Q: What is the target, and where is the site?

A: It is a bacterial DUF2442 domain-containing protein. The site spans helices, strands and loops, mixing acidic side chains with nonpolar patches. All structures and binding effects here are predictions rather than measurements, and may be mistaken.

Q: The target sequence is: MNQTAKKIEELSIVSLTVDEDSLTATISDGRRVSIPVAWFPRLESATLDQLKHFEISPSGYGIHWPDVDEDISIKAFINP

The starting antibody Fv is: VH: QVQLVQSGAEVKKPGSSVKVSCKASGYTSTAFAIHWVRQAPGQGLEWMGWIIIGYDKTQYNEKFKGRVTITADKSTSTAYMELSSLRSEDTAVYYCARVKPPFQYWGQGTTVTVSS VL: DIQMTQSPSSLSASVGDRVTITCKASQNILTNLAWYQQKPGKAPKSLISSASLLQSGVPSRFSGSGSGTDFTLTISSLQPEDFATYFCQQLWDSPYTFGQGTKVEIK

Binder residues are marked HC for heavy chain or LC for light, numbered sequentially along each chain. What does LC S94R, in CDR-L3, do?

A: It brings a large predicted gain and becomes the current lead. LC Ser94 has no stable contact, whereas arginine hydrogen-bonds to the backbone of target Ala38, rests against Pro41 and forms a salt bridge with Glu44. Reaching this patch probably helps, though contacts also shift elsewhere: HC Lys100 loses its salt bridge to target Glu44, and HC Arg98 gains one to target Glu20.

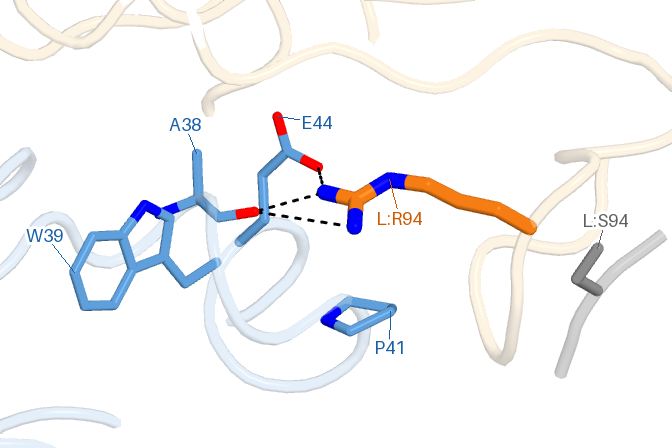
LC S94R, with the old side chain gray, the new one orange, and target Ala38, Trp39, Pro41 and Glu44 blue. In every panel, a dashed line is a polar contact in that particular model; the text follows the consensus of the predictions, so the two can differ.

Q: What about HC F32T in CDR-H1 with LC N32Q in CDR-L1?

A: The pair ranks higher and is carried forward. HC residue 32 only grazes target Asp21 either way. The longer LC Gln32 turns marginal contacts into hydrogen bonds with target Ser45 and the Arg42 backbone. That may explain the gain, but neither swap is tried alone.

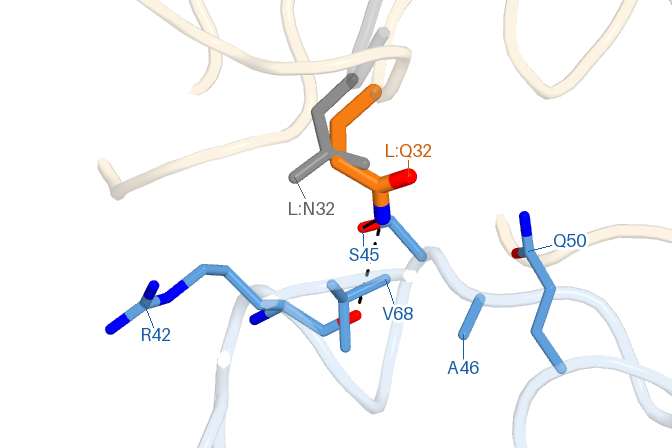
LC N32Q beside target Arg42, Ser45 and Val68.

Q: And HC Y55F, in CDR-H2?

A: It ranks about level, so the current lead stays. Both rings lie against target Pro36 and Trp39, suggesting that the hydroxyl adds little in this design.

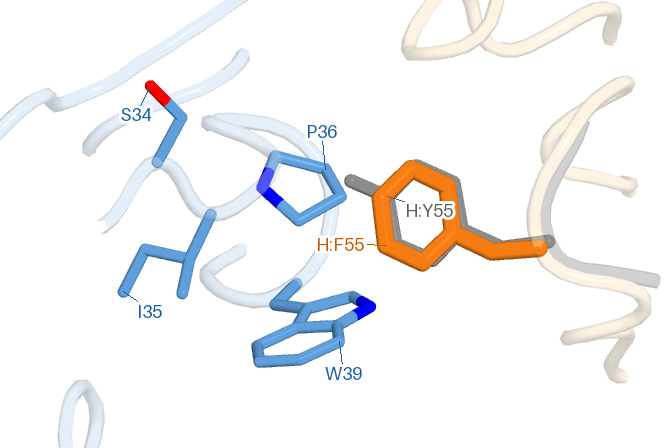
HC Y55F beside target Pro36 and Trp39.

Q: What if HC Y55F comes with LC D93R, in CDR-L3?

A: That is a large predicted loss. LC Asp93 only brushes target Pro41 in the current lead, and the variant cannot be placed reliably. Since HC Y55F alone is neutral, suspicion falls on the arginine. It may repel target Arg42, which pairs with the aspartate in the starting design.

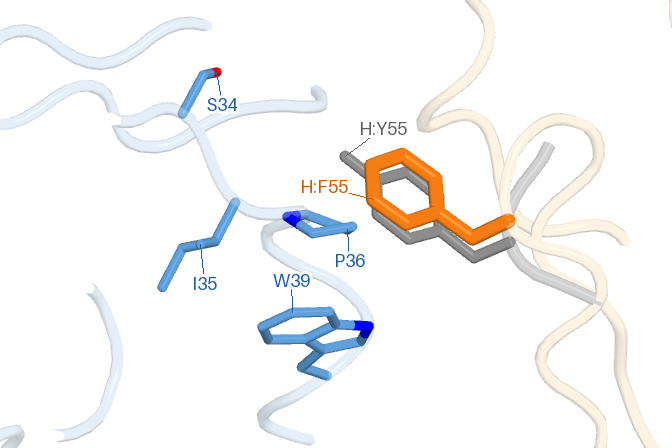
HC Y55F with target Ser34, Ile35, Pro36 and Trp39.

Q: How do LC L53S in CDR-L2 and LC Y96H in CDR-L3 fare?

A: They come out behind in the prediction. LC residue 53 stays at the fringe of target Thr47. LC Tyr96 lies against target Pro41 and hydrogen-bonds to its backbone and to Glu44, while histidine scarcely reaches Glu44. The shorter ring is a plausible cause, though the swaps are not separated.

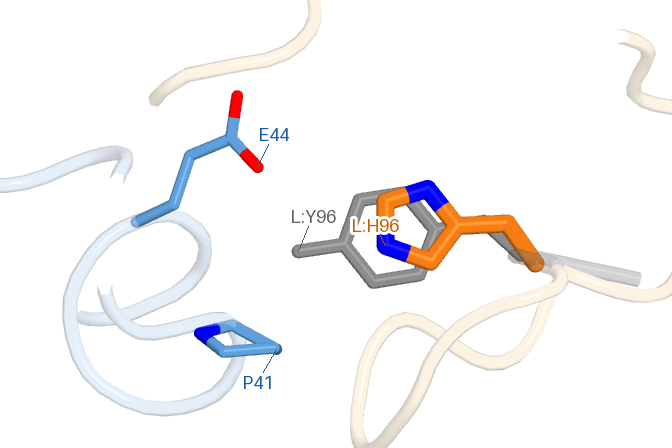
LC Y96H beside target Pro41 and Glu44.

Q: And HC K100I in CDR-H3 with LC L91H in CDR-L3?

A: This variant ranks far lower. In the current lead, HC Lys100 sits against target Glu20 and hydrogen-bonds to its backbone, while LC Leu91 meets target Ser45 through packing and a backbone hydrogen bond. No dependable arrangement emerges for the variant, so its contacts are unknown.

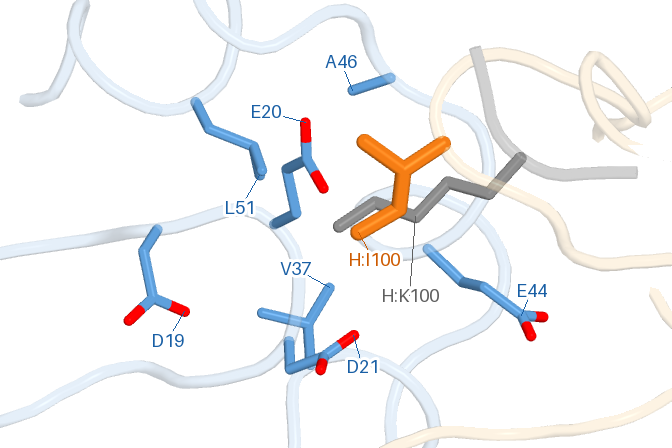
HC K100I near target Glu20, Asp21 and Glu44.

Q: What does HC K100Q do alone?

A: It also ranks far worse, with no trustworthy placement. Glutamine can donate hydrogen bonds but is uncharged, so lysine's positive charge and reach probably matter in the acidic surroundings of target Glu20.

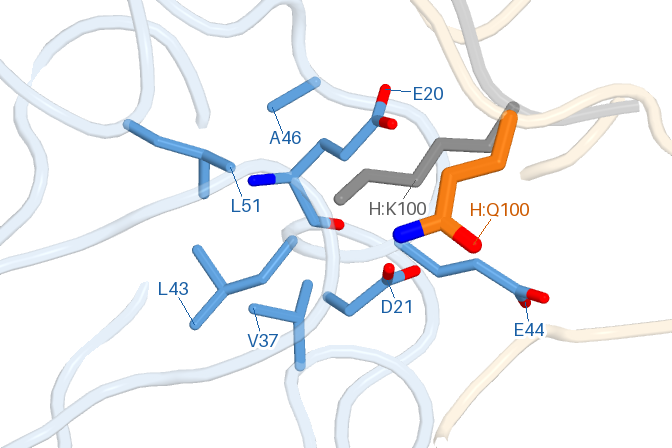
HC K100Q overlaid on the earlier design's pose, near target Glu20, Asp21 and Glu44.

Q: How about LC W92Y and LC R94Y, both in CDR-L3?

A: Together they give a predicted loss. LC Tyr92 keeps tryptophan's packing against target Arg42 and adds a hydrogen bond. LC Tyr94 still meets target Pro41 but lacks arginine's links to Ala38 and Glu44. LC Tyr96 also loses its hydrogen bond to target Glu44, which may leave that acid poorly paired.

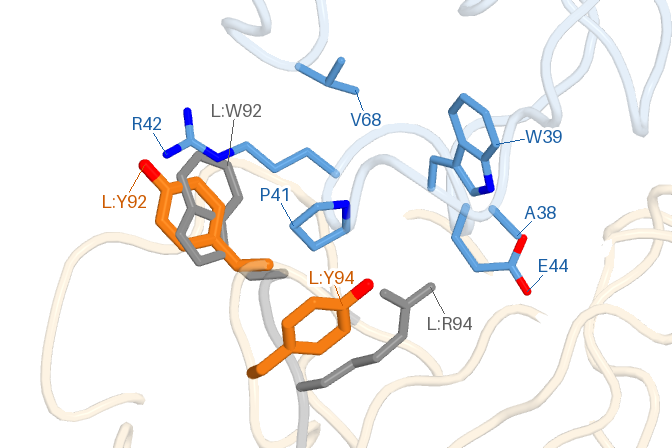
LC R94Y and W92Y with target Ala38, Pro41, Arg42 and Glu44.

Q: And LC W92Y by itself?

A: The ranking is essentially unchanged, and the swap is not kept. The extra hydrogen bond to target Arg42 appears again without evident benefit. This points to LC R94Y, alone or in combination, as the source of the preceding loss.

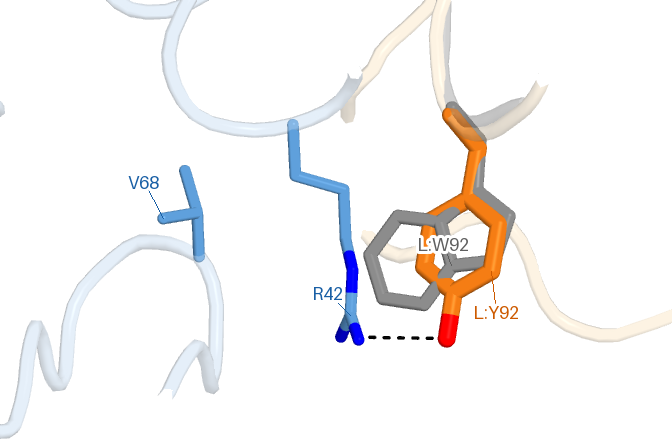
LC W92Y beside target Arg42 and Val68.

Q: What happens with HC H35D in CDR-H1 plus LC Y96L?

A: It falls far behind in the prediction, and its position on the target is uncertain. Both original residues hydrogen-bond to target Glu44. Leucine's side chain cannot, and aspartate would bring a like charge close, so either could be responsible.

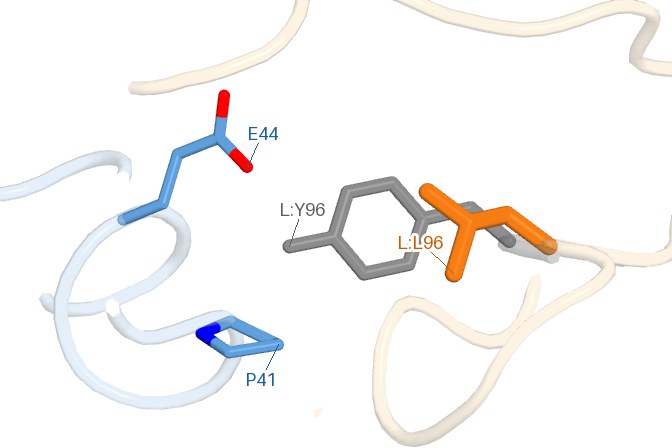
LC Y96L overlaid on the earlier design's pose, beside target Pro41 and Glu44.

Q: What about LC R94W?

A: It roughly ties, so arginine stays. Tryptophan gives up the bonds to target Ala38 and Glu44 but lies against both Trp39 and Pro41. The salt bridge thus seems replaceable, perhaps by broader packing than tyrosine offers.

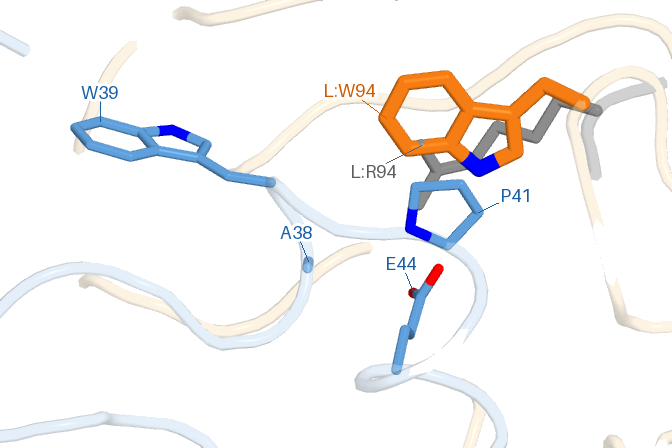
LC R94W among target Ala38, Trp39, Pro41 and Glu44.

Q: And HC A31E in CDR-H1 with LC S50H in CDR-L2?

A: The predicted loss is large. HC Ala31 fits against target Asp21 and Pro36; glutamate keeps only Pro36, possibly repelled by the aspartate. LC His50 turns faint contacts into packing against target Thr47 and hydrogen bonds to Gln50 and the Ser45 backbone, but LC Gln32 loses its bond to target Arg42. Either swap could contribute.

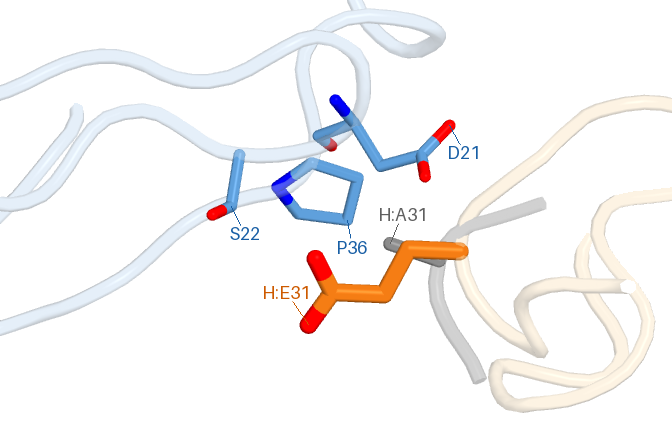
HC A31E beside target Asp21, Ser22 and Pro36.

Q: How does LC L91V compare?

A: It ranks lower. Valine retains both the backbone hydrogen bond and the packing with target Ser45, so the contacts do not explain the drop.

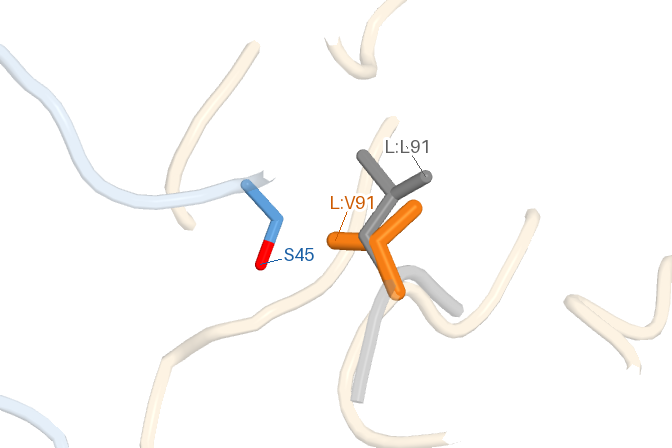
LC L91V beside target Ser45.

Q: What of HC R98W, in CDR-H3, with LC S50Q?

A: They come out far behind, with no reliable model of the complex. HC Arg98 forms salt bridges with target Glu20 and Asp21, while LC Ser50 merely skims the surface. Trading that charge for a bulky ring is a likely cost, though it is not isolated.

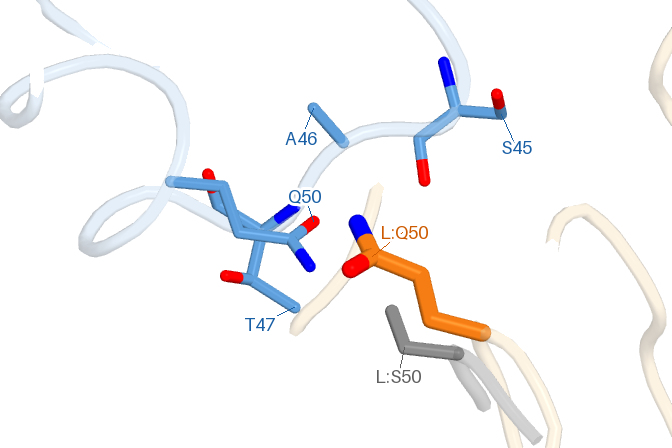
LC S50Q overlaid on the earlier design's pose, near target Ser45, Thr47 and Gln50.

Q: And HC A33Y, in CDR-H1?

A: It ranks much worse. HC Ala33 lightly touches target Ala38 and Glu44, and the tyrosine variant has no convincing placement. There may be no room for a large ring.

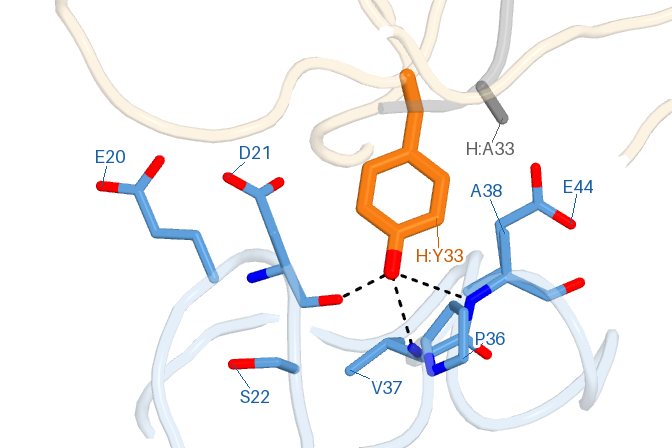
HC A33Y near target Asp21, Ala38 and Glu44.

Q: What about HC W50L, in CDR-H2, with HC R98K?

A: This variant comes out ahead in the prediction and becomes the current lead. HC Leu50 gives up tryptophan's contact with target Ala38. HC Lys98 keeps the salt bridge to target Asp21 but not Glu20, and HC Tyr55 gains a hydrogen bond to the target's Ser34 backbone. Smaller side chains may let the loops settle better, but the contacts give no clear explanation, and neither swap can take sole credit.

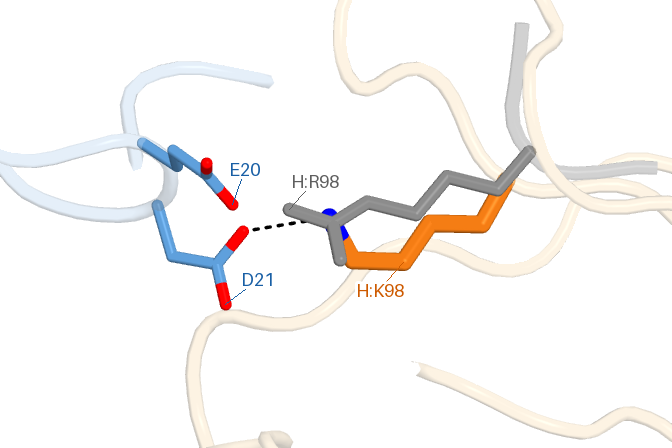
HC R98K beside target Glu20 and Asp21.

Q: How do HC S29T, in CDR-H1, and LC R94P fare?

A: They rank far lower. HC Thr29 preserves serine's hydrogen bond to target Asp21. LC Pro94 touches target Pro41 but loses the bonds to Ala38 and Glu44. LC Leu30 also leaves target Val68, and LC Gln32 trades its bond with target Arg42 for one with Gln50. Proline may reshape the loop, though it is not tried alone.

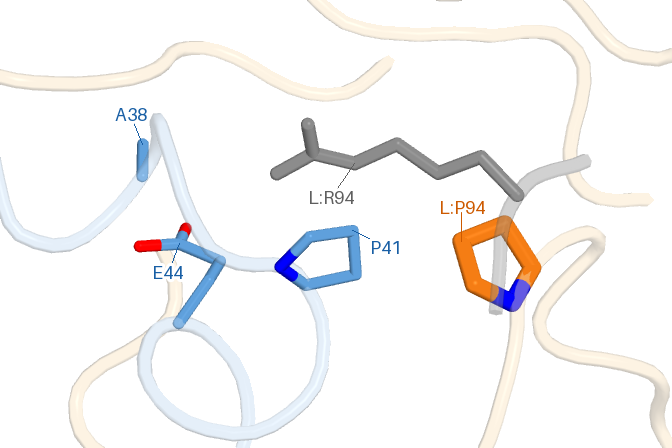
LC R94P beside target Ala38, Pro41 and Glu44.

Q: Which design is best overall?

A: The one carrying HC F32T, W50L and R98K with LC N32Q and S94R. It ranks far above the start, and its interface is predicted with confidence.

Its sequence is: VH: QVQLVQSGAEVKKPGSSVKVSCKASGYTSTATAIHWVRQAPGQGLEWMGLIIIGYDKTQYNEKFKGRVTITADKSTSTAYMELSSLRSEDTAVYYCAKVKPPFQYWGQGTTVTVSS VL: DIQMTQSPSSLSASVGDRVTITCKASQNILTQLAWYQQKPGKAPKSLISSASLLQSGVPSRFSGSGSGTDFTLTISSLQPEDFATYFCQQLWDRPYTFGQGTKVEIK

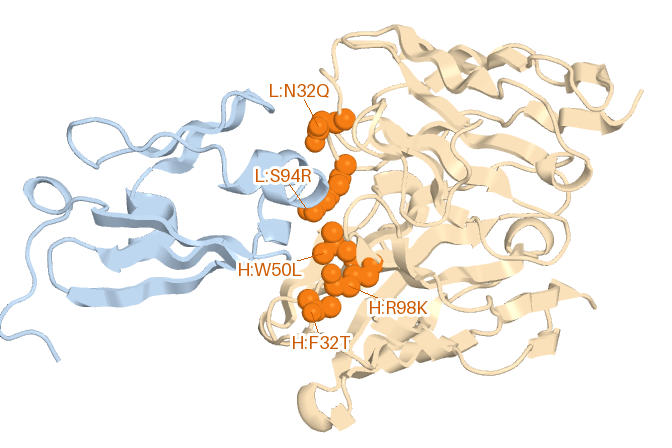
The final complex, with the target pale blue, the binder pale orange and the side chains changed from the start as orange spheres.

Q: So what does this target want from a binder?

A: The predictions favor positive charge facing target Glu20 and Asp21, supplied by HC Lys100 and HC Lys98, and hydrogen-bond partners for target Glu44, supplied by HC His35 and LC Tyr96. LC position 94 does best with arginine or tryptophan reaching across target Pro41. LC Gln32 and LC Leu91 engage target Ser45, while HC position 55 and LC position 92 each accept either aromatic ring tried.

They disfavor bulk at HC position 33, an uncharged residue at HC position 100 and valine at LC position 91. Less certainly, because the evidence comes from paired swaps, they discourage acids at HC positions 31 and 35, tryptophan at HC position 98, arginine at LC position 93, tyrosine or proline at LC position 94, and replacing LC Tyr96.